Researcher: The target is human CB1 cannabinoid receptor-interacting protein 1.

Target sequence: MGDLPGLVRLSIALRIQPNDGPVFYKVDGQRFGQNRTIKLLTGSSYKVEVKIKPSTLQVENISIGGVLVPLELKSKEPDGDRVVYTGTYDTEGVTPTKSGERQPIQITMPFTDIGTFETVWQVKFYNYHKRDHCQWGSPFSVIEYECKPNETRSLMWVNKESFL

Starting minibinder: GSEEEAFNEEEFPLAGISEEQRKALRKLAKEFGIRQVDSLDDLFDILDDKFEELEKKAKKGELTPKERRLLKEFKMVKRAERKIQEWFKRRRAQ

Computed backbone of the complex, before any changes:
């Protein structure tokens, strides 16, 4: 349909509601698969914001750990050639991660005609009663990705991941 | 800071808690075999679980003398936890 872009830039932001607070990560030791663990609270609602460049790209949903998050077009940013989508990620019913463990969760976001963005987040889900511990770490606003669609338009290679 | 700091670049506030509180943390970690702790919140997360178990036994009147002594150490740990939480809250406010 459209031209296949050589590069896709996207970012995923999560903000805990209702106070629009940051999400935190912690730096883990080498015994886990990733250096950083994203800290999420169960029984909570997160505003999801996805920004995508170039602005011609379209998505309808993002799946976070098997939870489907519908995305609605919010705006197009005039100066950045980016489009902004929003949705709500609800962690109601998510089982807290056992003490001392980490949980990999699959992130998938199909684009209309250039393939699927896929990555894995290393996460710890905190019980509501341990919400203070969920905030012991480094806050971040967004995770940025630089990706390249493959020639068959089936999936996208992630070149870079940055927490900001 | 304490020589026992298992924490890296984040300015974790162990320097801001008392030596008595640090000793309680070390005693409880040893008691429960907590040997590999990747972060401060993992340590307190595990200790909170153990404290909840002891509180349930205390309500039933089932504490051993050793477990009764451990509650004193957990009181110090809960105080440390509150100070650490306050430190994080102040850092976020800036």
């Amino acid at each position: 349909m459209g031209d296949l872009p050589g590069l896709v830039r996207l970012s995923i932001a999560l903000r805990i509601q209702p106070n629009d607070g940051p999400v935190f990560y912690k730096v883990d030791g080498q015994r886990f698969g990733q250096n950083r663990t994203i800290k999420l609270l169960t029984g909570s609602s997160y505003k999801v914001e996805v920004k995508i460049k170039p602005s011609t790209l379209q998505v309808e949903n993002i799946s976070i750990g098997g939870v489907l998050v519908p995305l609605e077009l919010k705006s197009k940013e005039p100066d950045g050639d980016r489009v902004v989508y929003t949705g709500t990620y609800d962690t109601e019913g998510v089982t807290p991660t056992k003490s001392g463990e980490r949980q990999p969760i699959q992130i998938t976001m199909p684009f209309t005609d250039i393939g699927t963005f896929e990555t894995v987040w290393q996460v710890k889900f905190y019980n509501y009663h341990k919400r203070d511990h969920c905030q012991w770490g480094s806050p971040f606003s967004v995770i940025e990705y630089e990706c390249k669609p493959n020639e068959t338009r089936s999936l996208m290679w992630v070149n870079k991941e940055s927490f900001l | 800071g304490s020589e026992e700091e298992a924490f890296n670049e984040e300015e974790f506030p162990l320097a801001g808690i008392s030596e008595e509180q640090r000793k309680a943390l070390r005693k409880l970690a040893k008691e429960f075999g907590i040997r590999q702790v990747d972060s401060l919140d993992d340590l307190f997360d595990i200790l909170d679980d153990k404290f909840e178990e002891l509180e349930k036994k205390a309500k039933k009147g089932e504490l051993t003398p050793k477990e009764r002594r451990l509650l004193k150490e957990f009181k110090m740990v809960k105080r440390a936890e509150r100070k650490i939480q306050e430190w994080f809250k102040r850092r976020r406010a800036q």

Modeller: All structures and binding effects here come from computation, not measurement.

Researcher: What does p.Arg92Asn do in the binder's helix 4?

Modeller: It is predicted to boost binding, and this variant becomes the reference, the design that subsequent steps build on and are compared with. Arg92 rests against the target's Phe24 and Gln135 and hydrogen-bonds to the latter. The shorter, neutral asparagine keeps only the Phe24 contact, so the contacts alone don't explain the gain.

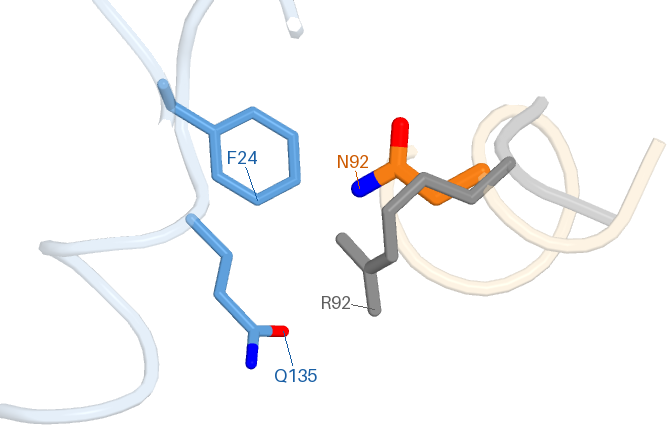
The p.Arg92Asn site with target Phe24 and Gln135, showing the old side chain in gray, the new in orange and target residues in blue. Dashes in these pictures mark polar contacts in a single prediction; the text follows the consensus of the predictions, so the two can differ.

Researcher: And p.Asp45Ser, in helix 3?

Modeller: Predicted binding is essentially unchanged, so the reference stays. Aspartate forms salt bridges with target Lys124 and Lys130. Serine gives those up but hydrogen-bonds to Ser99 and Lys130, which may compensate.

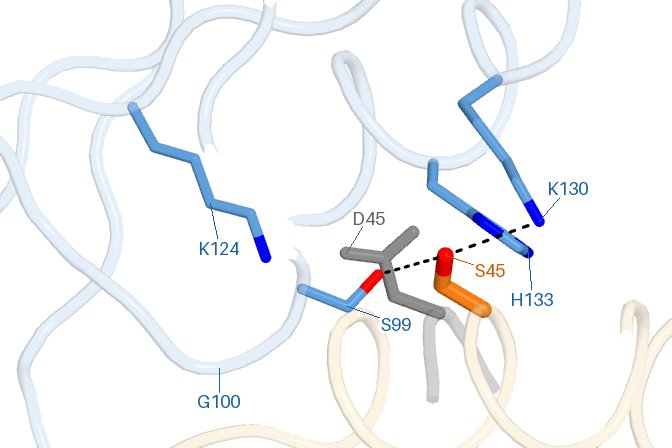
The p.Asp45Ser site among target Ser99, Lys124 and Lys130.

Researcher: What about p.Asp41Met + p.Arg91Tyr?

Modeller: Predicted binding is far weaker, and neither is kept. In helix 3, Asp41 pairs with target Lys26 and Lys39 and hydrogen-bonds to Tyr126; in helix 4, Arg91 bonds to the target's Gly137 backbone. The variant cannot be placed reliably. Removing an acid from between two lysines is a plausible cause, but this step doesn't separate the substitutions.

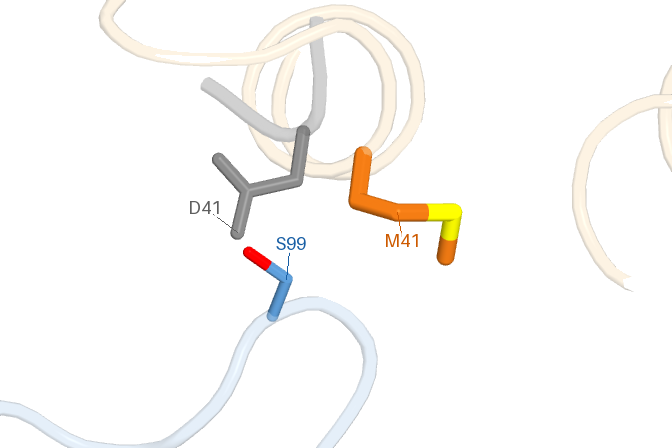
The p.Asp41Met site with target Ser99, the old binder overlaid on the new pose.

Researcher: How does p.Phe44Met fare in helix 3?

Modeller: It is predicted to bind slightly worse, so phenylalanine stays. Both side chains lie against target Trp136, though flexible methionine may match the flat indole less well than an aromatic ring does. Nearby, binder Asp42 loses its salt bridge to Lys124, while binder Asp48 gains one to Lys130.

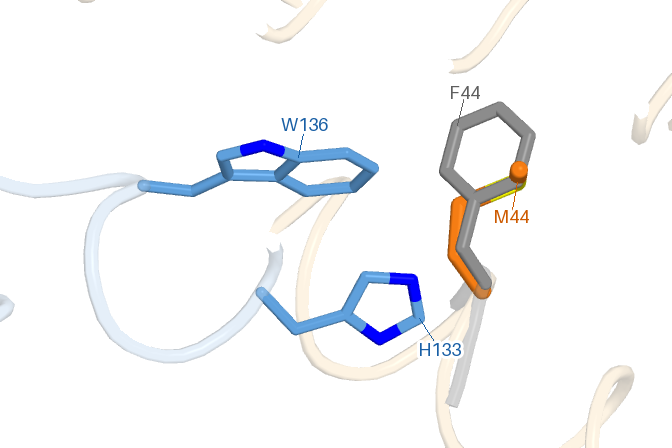
The p.Phe44Met site beside target His133 and Trp136.

Researcher: And p.Phe44Asn at the same position?

Modeller: That is predicted to diminish binding greatly and is dropped. No dependable arrangement of the complex emerges. A small polar amide is presumably a much poorer partner for target Trp136 than either hydrophobic side chain.

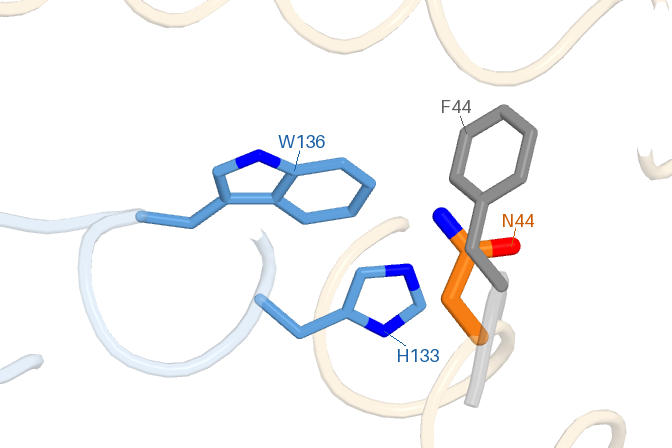
The p.Phe44Asn site beside target His133 and Trp136.

Researcher: What happens with p.Gln85Ala + p.Asn92Arg, both in helix 4?

Modeller: The pair is predicted to bind worse, leaving the reference unchanged. Gln85 touches target Asp132 and hydrogen-bonds to Trp136, whereas alanine only grazes them. Arg92 recovers its bond to target Gln135. Since the first step favors asparagine over arginine, the reversal probably contributes; alanine's share is unclear.

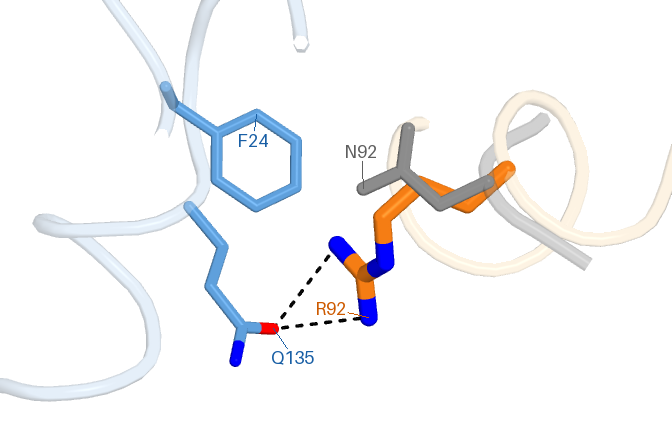
The p.Asn92Arg site with target Phe24 and Gln135.

Researcher: What about p.Ser39Pro, in the loop before helix 3?

Modeller: Predicted binding is stronger, and Pro39 joins Asn92 in the reference. Serine's hydrogen bond to target Lys26 gives way to proline's contacts with Asp28 and Phe32. The ring offers a nonpolar surface and restricts the backbone, which may steady the entry into the helix. Elsewhere, binder Phe12 reaches target Trp136, and binder Asp48 bonds to His133.

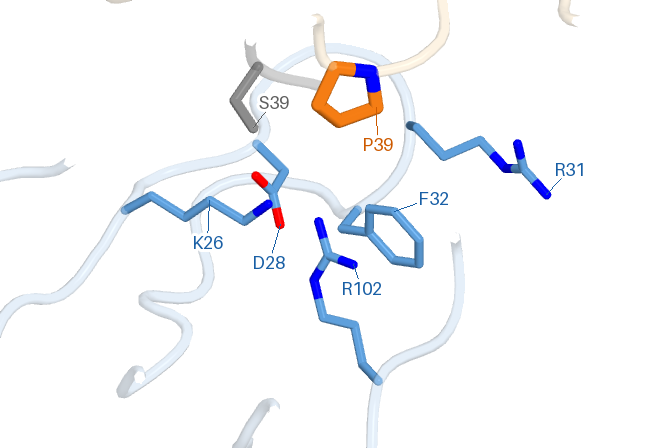
The p.Ser39Pro site near target Lys26, Asp28 and Phe32.

Researcher: How does p.Gln85Ala + p.Arg91Lys compare with that reference?

Modeller: It is predicted to diminish binding and is set aside. Ala85 still touches target Asp132 and Trp136 but lacks glutamine's hydrogen bonds to them. Lys91 preserves arginine's bond to the target's Gly137 backbone. The missing bonds could matter, but neither substitution can be blamed individually.

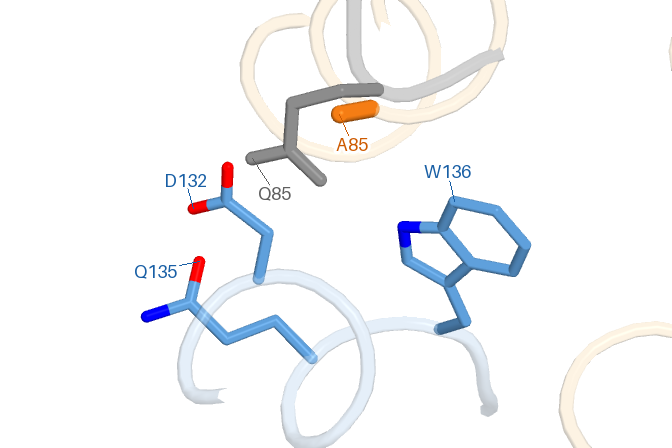
The p.Gln85Ala site with target Asp132, Gln135 and Trp136.

Researcher: Back in the loop, what does p.Pro39Asp do?

Modeller: This variant is predicted to bind worse, so proline remains. Aspartate gains a salt bridge to target Lys26, but gives up proline's fit against Asp28 and Phe32 and brings a negative charge close to Asp28. Repulsion and a looser loop may outweigh the new pairing.

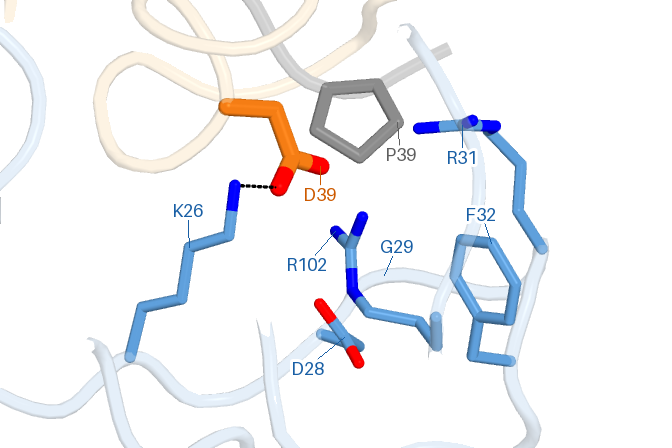
The p.Pro39Asp site near target Lys26, Asp28 and Phe32.

Researcher: And p.Asp45Leu?

Modeller: Predicted binding is about the same, and the reference keeps aspartate. Here Asp45 has a salt bridge to target Lys124 and hydrogen bonds with Lys130 and His133. Leucine instead nestles against Tyr126, Lys130 and His133. Their rings and the lysine's carbon chain apparently let nonpolar contact stand in for polar bonds.

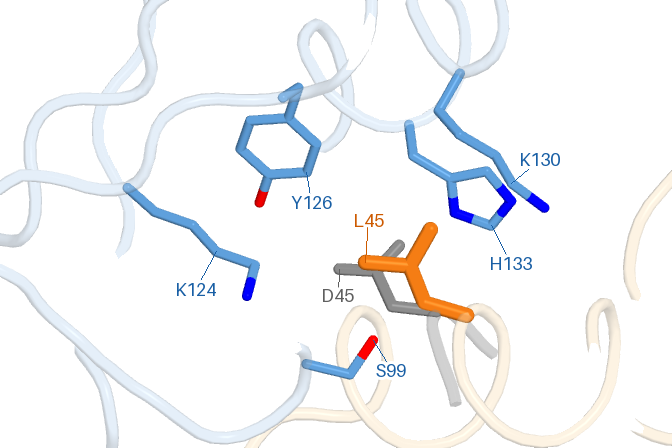
The p.Asp45Leu site among target Lys124, Tyr126, Lys130 and His133.

Researcher: What comes of p.Asn92Thr?

Modeller: Predicted binding is weaker, so Asn92 stays. Both residues touch target Phe24, which leaves the difference unexplained locally. Threonine's branching near the backbone may suit the helix less well. More distant contacts also shift, with binder Asp38 losing its salt bridge to target Arg31.

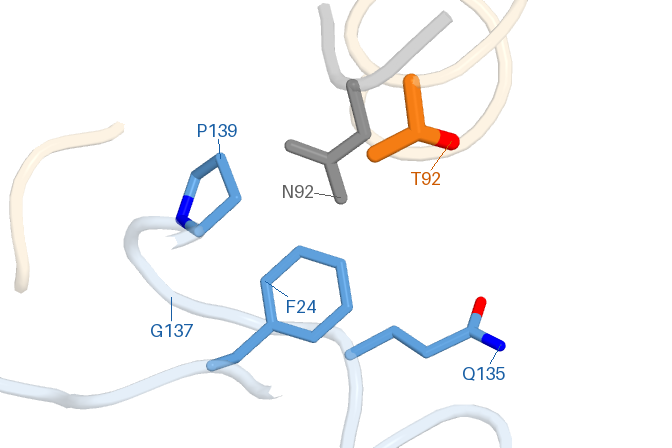
The p.Asn92Thr site with target Phe24, Gln135 and Gly137.

Researcher: What does p.Phe44Asn do now that Pro39 is present?

Modeller: It is again predicted to bind far worse and is discarded. This time asparagine is modelled touching target Trp136 and hydrogen-bonding to His133, while binder Phe12 loses contact with Trp136. An added hydrogen bond seems a poor exchange for phenylalanine's broad hydrophobic face.

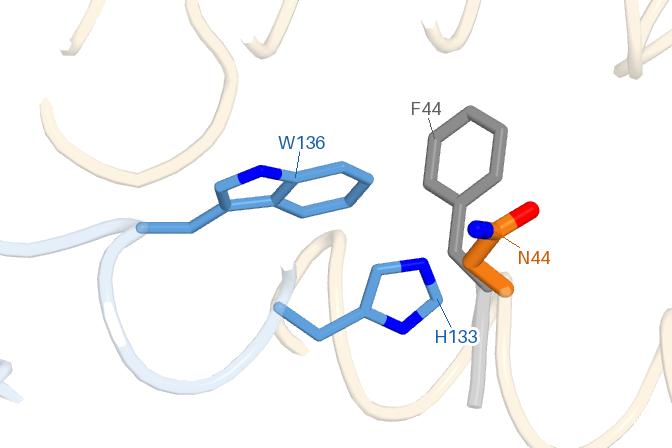
The p.Phe44Asn site with target His133 and Trp136.

Researcher: How about p.Asp45Gln + p.Gln85Ala?

Modeller: Together they are predicted to diminish binding, and neither is carried forward. Gln45 replaces the salt bridge to target Lys124 with a hydrogen bond and leans on Tyr126 and His133. Ala85 again forfeits the bonds to target Asp132 and Trp136. Position 45 tolerates serine and leucine, which casts some suspicion on alanine, but neither substitution appears alone.

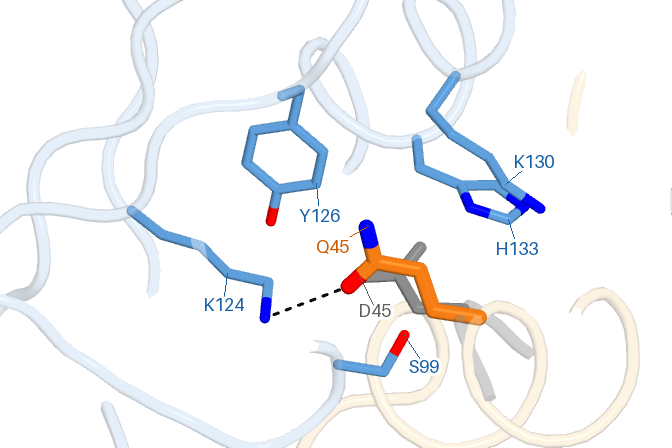
The p.Asp45Gln site among target Lys124, Tyr126 and His133.

Researcher: What is the effect of p.Arg91Asn?

Modeller: Predicted binding is weaker, so arginine is retained. Arg91 hydrogen-bonds to the backbone of target Gly137, whereas asparagine makes no lasting contact with the target. It is probably too short to span the gap.

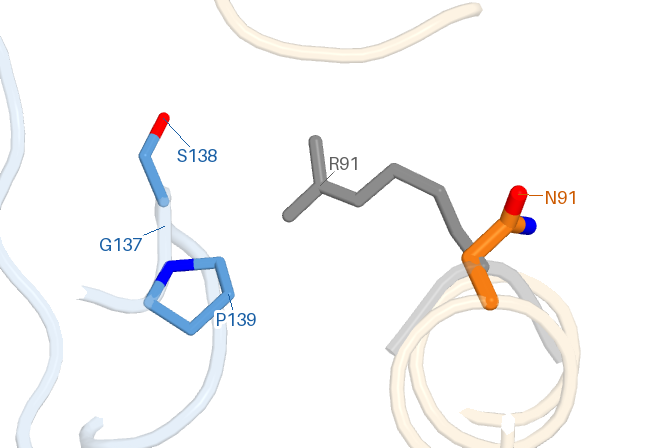
The p.Arg91Asn site near target Gly137, Ser138 and Pro139.

Researcher: And p.Val37Gln, in the loop before helix 3?

Modeller: That design is predicted to bind much worse, and valine stays. Val37 has no consistent target contact, and the variant's placement is uncertain, so contacts offer no explanation. Valine may support the binder's own fold in a way that polar glutamine cannot.

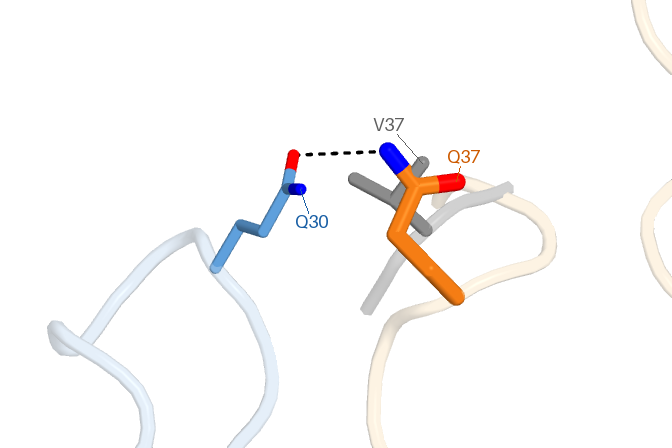
The p.Val37Gln site with target Gln30, the old binder overlaid on the new pose.

Researcher: What about p.Ile84Val + p.Gln85Ala in helix 4?

Modeller: The pair is predicted to boost binding slightly, and both enter the reference. Like their predecessors, the smaller residues touch target Trp136, although glutamine's hydrogen bonds are gone. Binder Asp45 also gains a salt bridge to target Lys130. Trimming both neighbours may let the helices settle differently, but the credit belongs to the pair, as the other combinations containing Ala85 are predicted to bind worse.

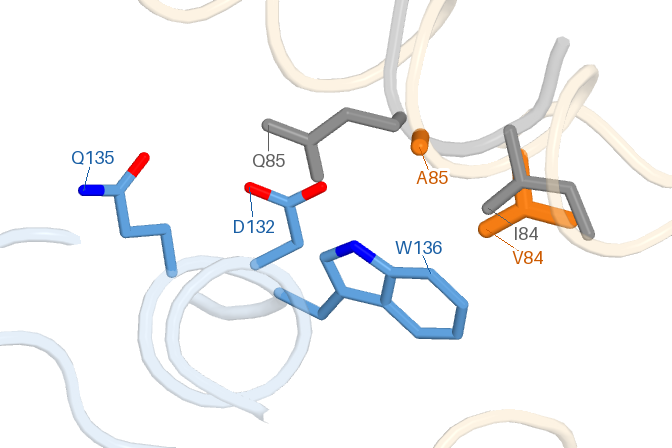
The p.Ile84Val + p.Gln85Ala sites with target Asp132, Gln135 and Trp136.

Researcher: How does p.Ile46Glu fare in helix 3?

Modeller: It is predicted to bind worse, so isoleucine remains. Ile46 sits against target Ser99 and Gly100. Glutamate keeps those contacts and adds a salt bridge to target Arg31, but binder Asp42 loses touch with Gly100 and lies near the like-charged Asp28. That repulsion, or the cost of partly burying a charge, may exceed the benefit.

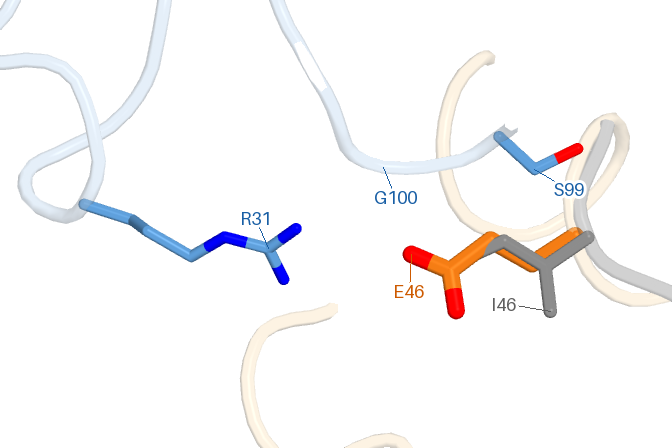
The p.Ile46Glu site with target Arg31, Ser99 and Gly100.

Researcher: Which design is best overall?

Modeller: The one carrying p.Ser39Pro + p.Ile84Val + p.Gln85Ala + p.Arg92Asn. It is predicted to bind far better than the starting design, with moderate confidence in the modelled interface.

Its sequence is: GSEEEAFNEEEFPLAGISEEQRKALRKLAKEFGIRQVDPLDDLFDILDDKFEELEKKAKKGELTPKERRLLKEFKMVKRAERKVAEWFKRRNAQ

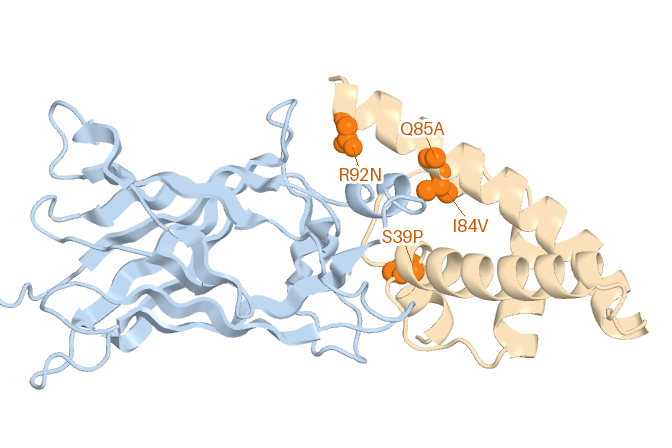
The final complex, with the target pale blue, the binder pale orange and side chains that differ from the start as orange spheres.

Researcher: So what does this target want from a binder?

Modeller: The predictions favor hydrophobic cover for target Trp136, supplied by binder Phe44, Val84, Ala85 and Phe88. At position 44, phenylalanine leads, methionine is close and asparagine is very costly. The small residues at 84 and 85 are supported only as a pair.

They also favor acids facing the target's basic patch: binder Asp41 meets Lys26 and Lys39, Asp42 meets Lys26 and Arg102, and Asp49 meets Lys130, though no step isolates these three. Binder Asp45 forms salt bridges too, yet serine or leucine serves about equally well.

Around these patches, the preferred binder residues are nonpolar Val37, rigid Pro39, hydrophobic Ile46, long Arg91, and Asn92 against target Phe24. The predictions argue against glutamine at 37, acids at 39 or 46, asparagine at 91, and arginine or threonine at 92. Above all, they discourage giving up a well-placed nonpolar side chain just to gain a salt bridge or hydrogen bond.